Designing a minibinder against a Micromonospora phosphohydrolase

How can a small protein cover a surface that is partly oily and partly charged? This site, on a metal-dependent phosphohydrolase from Micromonospora, mixes nonpolar side chains with acids and a group of arginines. Burying nonpolar surface is generally favorable, while burying a charge without a partner is costly.

Target sequence: MTIGQHVPAPSQDVIVAALLHDAPEFAPAEPDVYQALTAAYGIEVARIIAVLQAEHRSLDEPDPPIHVDDQPVLLASTADKIVALTSLLRRAQSTGNASDFFDRRPVLRGLLPYFRAFQRAAHPRVPASMSAHLDAALTPLERATACAQGAGAR

Starting binder: MSEEEEIEKAIKLRKELFKERYKRIKKELEEEGKELFEDELEDAEAKKADNKYYSELIYVLFYNNQ

Backbone model:
């Protein structure tokens, strides 16, 4: 049985691009990092990284775009968000007071609605287990920040 | 085999990039007079110490797509 929105297993290119998506930001001394990435890993890896970097730069804007029609980017970005948010939750919980953790980090707290919007947009386009994993990472972070604003349940 | 070598190469490069990012943030704080909020430096140190990112990333991509 073939599902109409079959999501193939991740290619090597998706894995490598996700691992290296920060390279343009972290290696600014390289005279054309995208040319170096293309030479080392191929054009598709470099392309995925470029789109992921544009996605990261857009987070300063009020409605960052979500690239729902670019499947390699969507998979890499979803996986990166799952791992990053899981790590963030561990850090917040390790302080013994996750609400206070986010009170000290208002820029990060302000990004949670974007991450939820991303999860909703990705939901019909990534494997169900991956979407569920992102939802599970987000829910406790959202709960911790809702209490931090002092409004209580609404 | 060639696939494993490329992933391993990418993991090594990522580790080096995180070391360089930490050095740059620390230099910006100490030498260029940039104000870093305490949480930004703490976040950079946490990411440098988190060696589990790539194994978790590979796990999510391989096993959540099954």
């Amino acid at each position: 049985m073939t599902i109409g929105q079959h999501v193939p297993a991740p290619s090597q290119d998706v894995i490598v691009a996700a691992l290296l998506h920060d390279a343009p930001e972290f290696a600014p001394a390289e005279p054309d990092v995208y040319q170096a990435l293309t030479a080392a890993y191929g054009i598709e890896v470099a392309r995925i990284i470029a789109v992921l970097q544009a996605e990261h730069r857009s987070l300063d804007e009020p409605d960052p775009p979500i690239h729902v029609d670019d499947q390699p980017v969507l998979l890499a970005s979803t996986a990166d968000k799952i791992v990053a948010l899981t790590s963030l939750l561990r850090r917040a919980q390790s302080t013994g007071n996750a609400s206070d953790f986010f009170d000290r980090r208002p820029v990060l707290r302000g990004l949670l609605p974007y991450f939820r919007a991303f999860q909703r947009a990705a939901h019909p386009r990534v494997p169900a287990s991956m979407s569920a994993h992102l939802d599970a990472a987000l829910t406790p972070l959202e709960r911790a920040t809702a209490c931090a604003q002092g409004a209580g349940a609404r | 085999m060639s696939e494993e070598e490329e992933i391993e190469k990418a993991i090594k490069l990522r580790k080096e990039l995180f070391k360089e990012r930490y050095k740059r943030i620390k230099k910006e704080l100490e030498e260029e007079g940039k104000e870093l909020f305490e949480d930004e430096l703490e976040d950079a140190e946490a990411k440098k110490a988190d060696n589990k990112y790539y194994s978790e990333l590979i796990y999510v991509l391989f096993y959540n797509n099954q």

The binder has 66 residues and meets the target with two helices. All structures and outcomes here are computed, and no experiment backs them. Each candidate is built from the best design so far and compared with it. Edits always refer to the binder.

1. What does D39V do in the second helix? It is predicted to be advantageous and is kept. The aspartate touches target R105, whereas valine lies against both R104 and R105. Binder E42 gains a salt bridge to R104, and binder D43 gains one to R105. Valine may suit the arginines' hydrocarbon stems while leaving their charged tips to the neighboring acids.

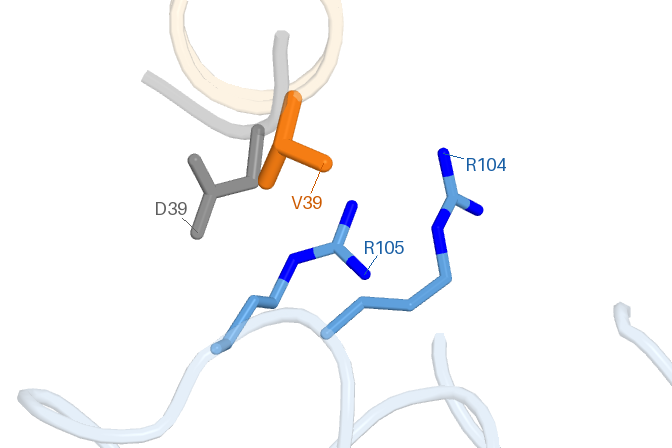
D39V beside target R104 and R105, with the old side chain gray, the new one orange and target residues blue. These views use one predicted model apiece and draw its polar contacts as dashes; only those that persist from model to model count as bonds in the text.

2. How does L17V/Y53R fare? The modelled interaction gets stronger, and both edits carry forward. In the first helix, valine keeps leucine's contacts with target A23 and F26 and adds D22. In the second, arginine replaces a tyrosine that by now has no steady partner, and rests against target R90. Neighboring positive charges are an unlikely source of improvement, and neither edit can be credited separately.

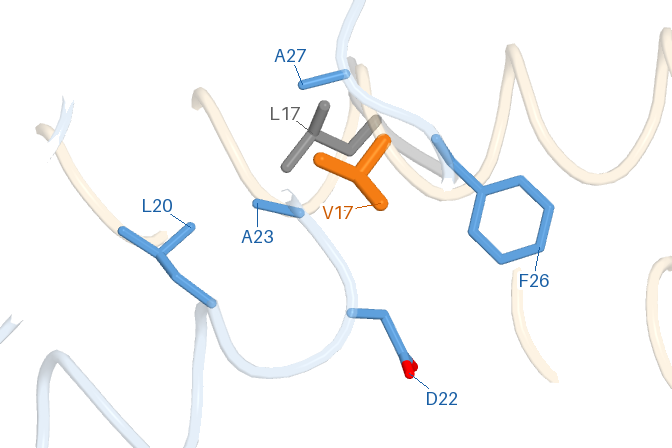
L17V with target L20, D22, A23, F26 and A27.

3. What follows from V17I/E42Q/R53D? The combination is predicted to be severely damaging and is dropped. No reliable bound arrangement emerges. Glutamine removes the charge that pairs binder E42 with target R104 and R105, a plausible cause, but the larger residue by target F26 and the charge reversal by R90 could also contribute.

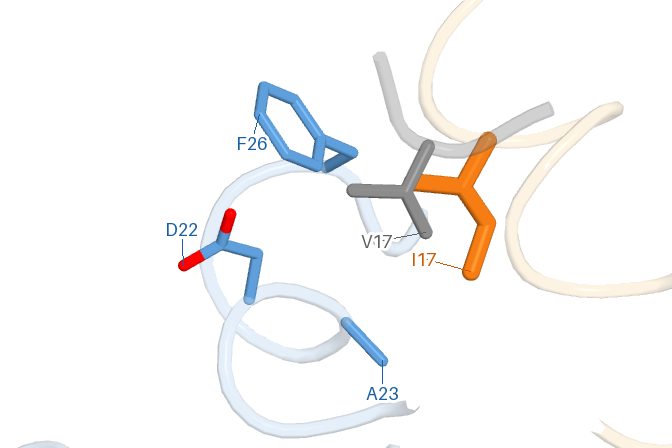
V17I with target D22, A23 and F26.

4. What happens with L13E/V17L? The modelled interaction gets weaker, so neither edit stays. Position 17 touches the same target residues as before. Position 13, in the first helix, trades its packing against target L20 for contact and a hydrogen bond with target Y41. Losing that nonpolar pairing may be the cost, though the edits are not separated here.

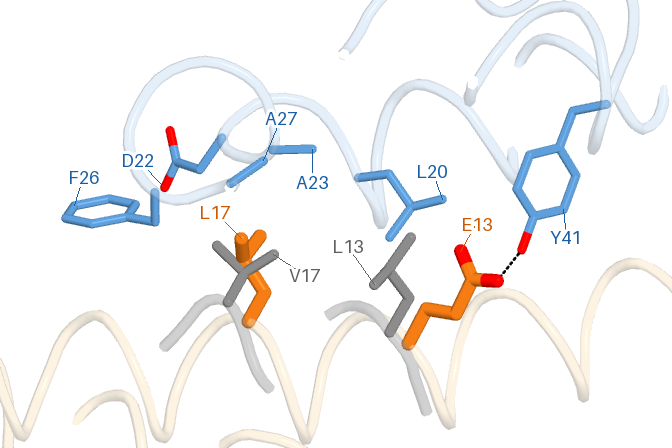
V17L and L13E with target L20, D22, A23, F26, A27 and Y41.

5. What is the effect of A10S/E42D? It is predicted to be highly damaging, and the candidate is discarded. The binder cannot be placed with confidence. Its A10 normally nestles among target V16, L19, L20 and Y41, a largely oily setting for a serine hydroxyl. Aspartate preserves the charge at binder position 42 but shortens its reach toward the arginines. Either edit could be responsible.

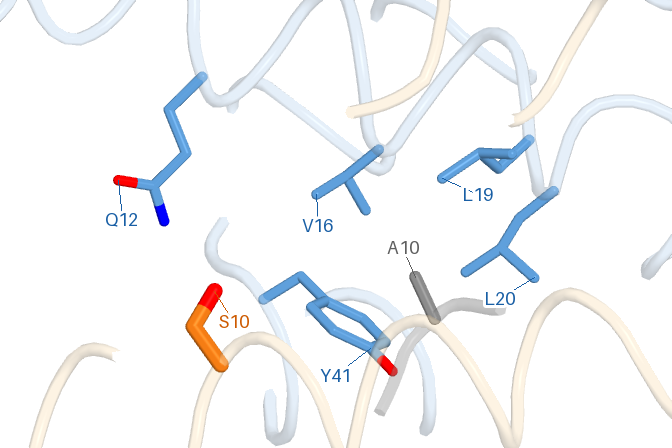
A10S, laid onto the earlier design's pose, with target Q12, V16, L19, L20 and Y41.

6. Where does R21L/E42Y lead? The modelled interaction gets much weaker, and the pair is rejected. Again the binder's placement is uncertain. Leucine removes binder R21's salt bridge to target D22, while tyrosine removes binder E42's bridges to R104 and R105. Every replacement of E42 has fared badly, which suggests that its charge and length both matter, although each came with other edits.

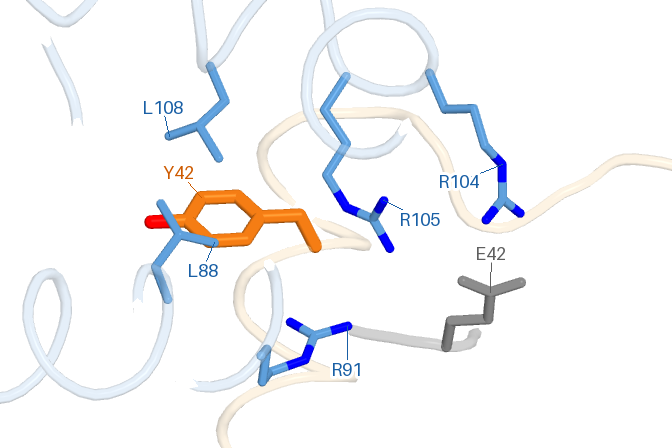
E42Y, laid onto the earlier design's pose, with target L88, R91, R104, R105 and L108.

7. How does the first helix respond to L13P? This edit is predicted to be very damaging and is not kept. No dependable complex is found. Beyond replacing the leucine that meets target L20, proline lacks the backbone hydrogen that a helix needs, so it probably distorts this stretch of the interface.

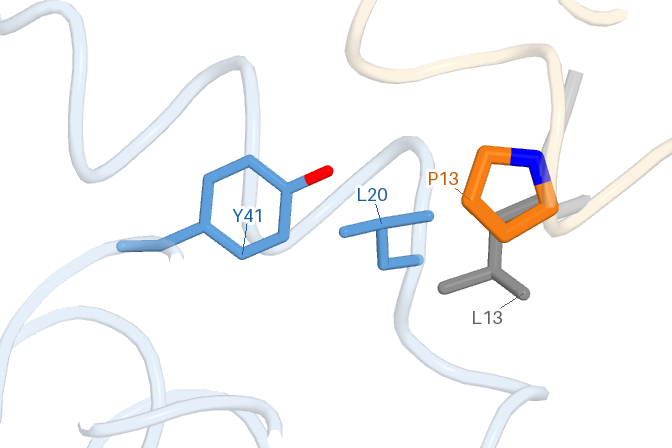
L13P with target L20 and Y41.

8. What does E6I change? The modelled interaction gets stronger, and isoleucine stays. Glutamate at this first-helix position forms a hydrogen bond with target Q12. Isoleucine gives up the bond, still lies against Q12 and also reaches target Y41. Nonpolar contact with the aromatic ring seems to be worth more than the polar link.

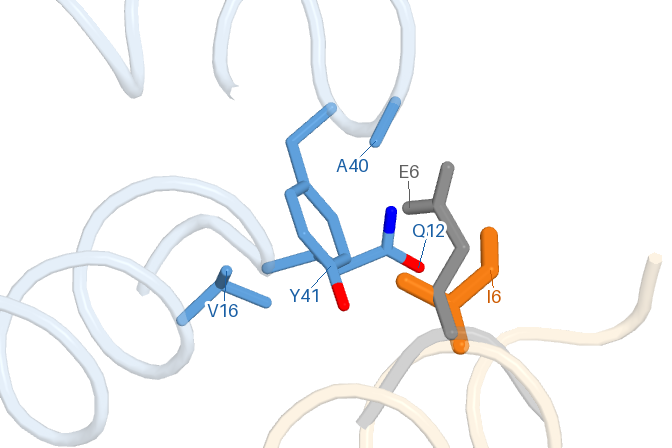
E6I with target Q12, V16, A40 and Y41.

9. How does K9Q/F62M compare? It is predicted to be advantageous, and both edits are adopted. Glutamine retains lysine's contact with target Y41 and adds a hydrogen bond, while binder A10 loses its backbone bond to that residue. Near the end of the second helix, methionine touches target V14 and I15, less of the nonpolar patch than phenylalanine covered, and binder I58 now meets I15. The gain could come from either edit.

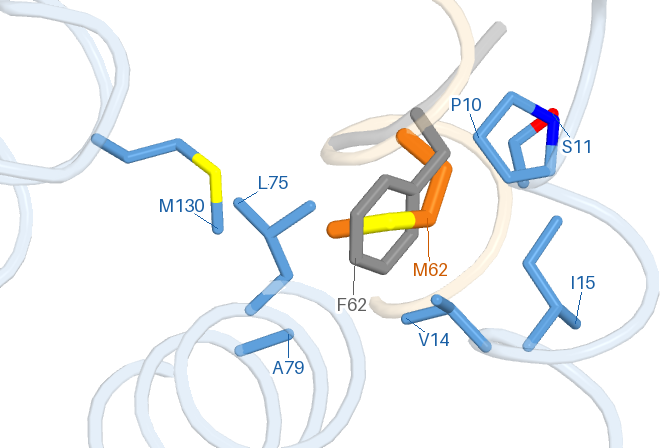
F62M with target P10, S11, V14, I15, L75, A79 and M130.

10. What comes of E45K? The charge reversal is predicted to be damaging and is dropped. Neither side chain at this second-helix position steadily touches the target, yet the binder shifts. It gains salt bridges to target D22 and R90, while binder Y54 loses its contact with target L19 and its hydrogen bond to D80. The contacts do not explain why it moves.

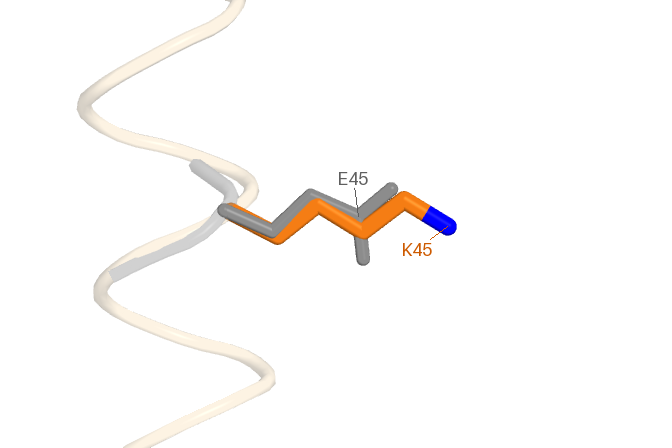
E45K, with no target residue close enough to be drawn.

11. What does L13D do? The modelled interaction gets weaker, and leucine remains. Aspartate still touches target L20 and adds a hydrogen bond to Y41, while binder Q9 loses its packing against that ring. As with glutamate earlier, an acid beside a nonpolar residue probably costs more than the new bond repays.

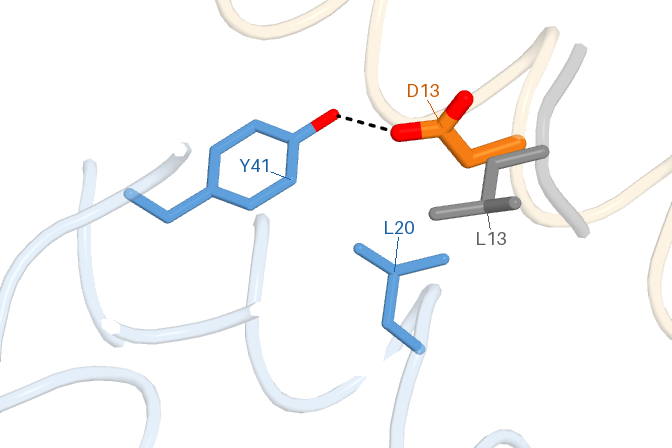
L13D with target L20 and Y41.

12. What about V17L alone? It is predicted to be tolerated, with essentially no change, so valine stays. Leucine keeps target A23 and F26 and exchanges D22 for A27. Either nonpolar side chain seems to serve, which points to L13E as the likelier problem in candidate 4.

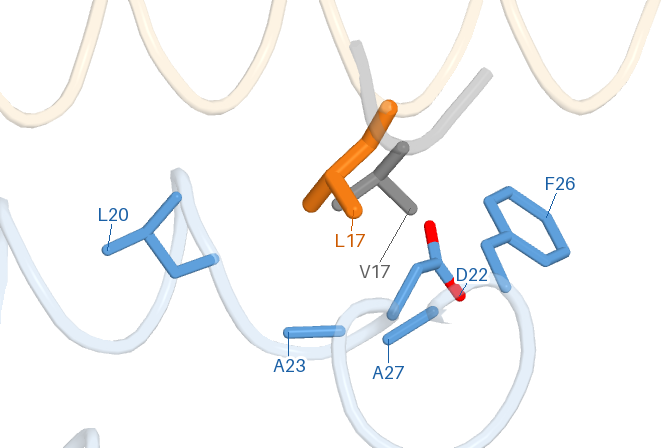
V17L with target L20, D22, A23, F26 and A27.

13. What results from M62Q? The modelled interaction gets weaker, so methionine is retained. Glutamine holds on to target I15 but loses V14. The binder also shifts, breaking its D50 hydrogen bond to target S87 and its Y54 contact with target L19. A polar amide probably suits this oily patch less well than methionine or phenylalanine.

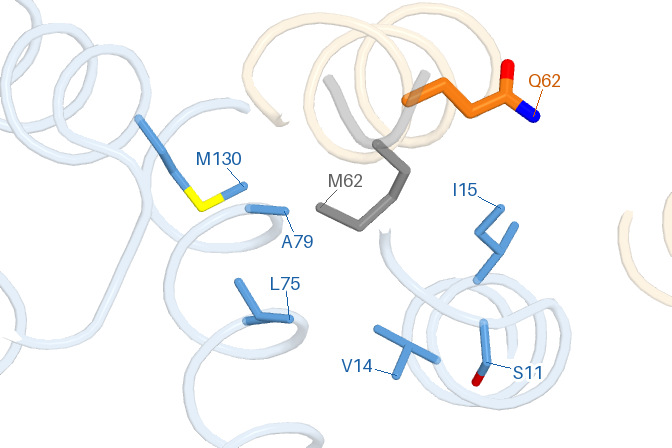
M62Q with target S11, V14, I15, L75, A79 and M130.

14. How does V17L/E20L/R21N fare? The set is predicted to be advantageous, and all three edits carry forward. Binder L17 meets target A23, F26 and A27. At binder position 20, a glutamate that only grazes F26 becomes a leucine resting on target P28. Asparagine preserves arginine's contact with F26. Since V17L alone made little difference, the other edits probably matter more, perhaps by extending nonpolar contact onto the target's loop.

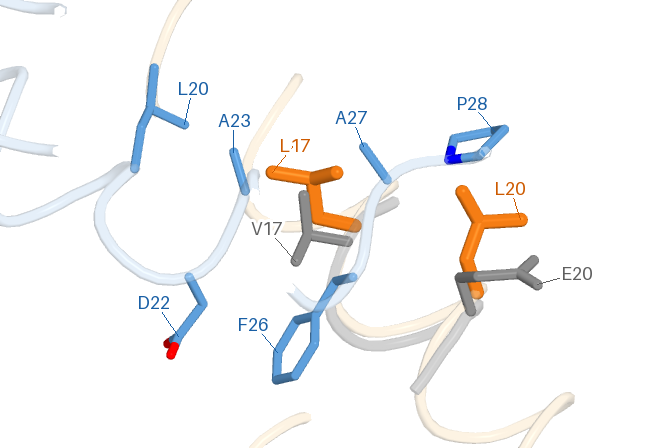
V17L and E20L with target L20, D22, A23, F26, A27 and P28.

15. What does L13D do in this new setting? It is again predicted to be damaging and is left out. Aspartate bonds to target Y41 but now loses target L20 altogether, and binder Q9 gives up its side-chain bond and packing with Y41. The repeat supports a preference for a nonpolar residue here.

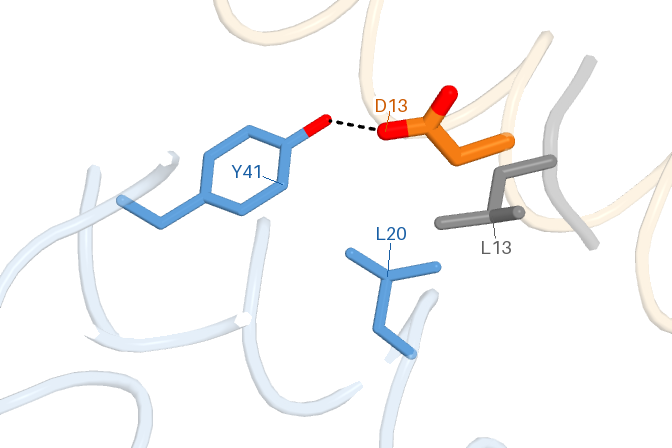
L13D with target L20 and Y41.

16. What is the outcome of E3T/I11L/E45K? The modelled interaction gets weaker, and none is kept. Threonine adds a hydrogen bond to target Q12, but leucine only brushes target L19, which isoleucine sits against. Binder position 45 still has no steady partner. The looser fit may contribute, although E45K was already unfavorable alone.

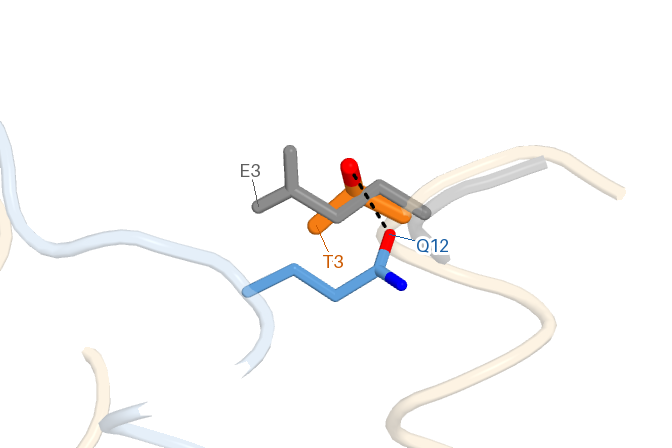
E3T with target Q12.

17. What happens with M1Q/Y54L/Q66S? The trio is predicted to be damaging and is set aside. Neither end of the binder steadily touches the target, before or after. In the second helix, leucine keeps tyrosine's contact with target V83 but loses L19 and the hydrogen bonds to D80 and the A18 backbone. Y54L is therefore the likeliest cause, though it is not tested alone.

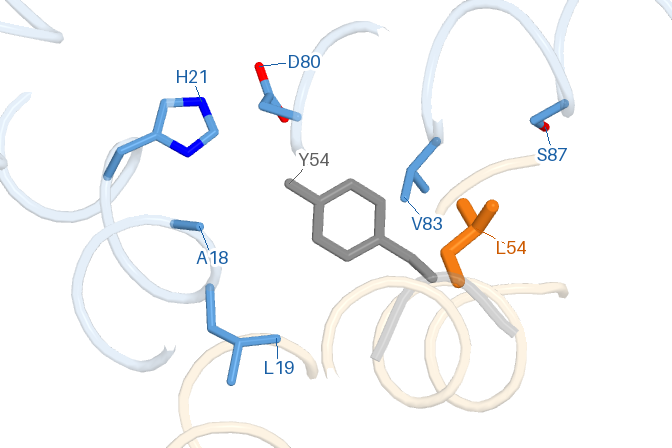
Y54L with target A18, L19, H21, D80, V83 and S87.

Candidate 14 is the best overall, with a confidently modelled interface and a large predicted improvement over the start. It carries E6I/K9Q/E20L/R21N/D39V/Y53R/F62M, with position 17 back at leucine.

Final binder: MSEEEIIEQAIKLRKELFKLNYKRIKKELEEEGKELFEVELEDAEAKKADNKRYSELIYVLMYNNQ

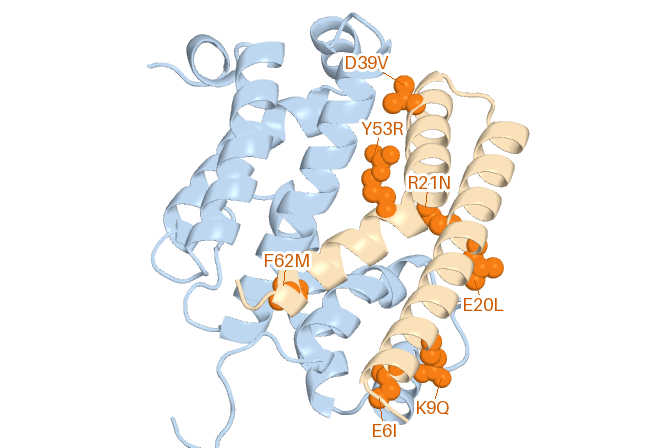
The final complex, with the target pale blue, the binder pale orange and side chains that differ from the start shown as orange spheres.

What does this target want from a binder? Along the first helix, the predictions favor nonpolar side chains: isoleucine at 6 against target Y41, leucine at 13 against target L20, and valine or leucine at 17 against target F26. Alanine at 10, isoleucine at 11, glutamine at 9 and leucine at 20 also fit, on evidence from combined edits only.

Along the second helix, they favor valine at 39 beside the target's arginines and methionine over glutamine at 62, by target V14 and I15. Less directly, they support glutamate at 42 to pair with target R104 and R105, and tyrosine at 54 to combine packing with hydrogen bonds. They argue against acids or proline at 13, lysine at 45, and giving up nonpolar contact at 13 merely to gain a hydrogen bond.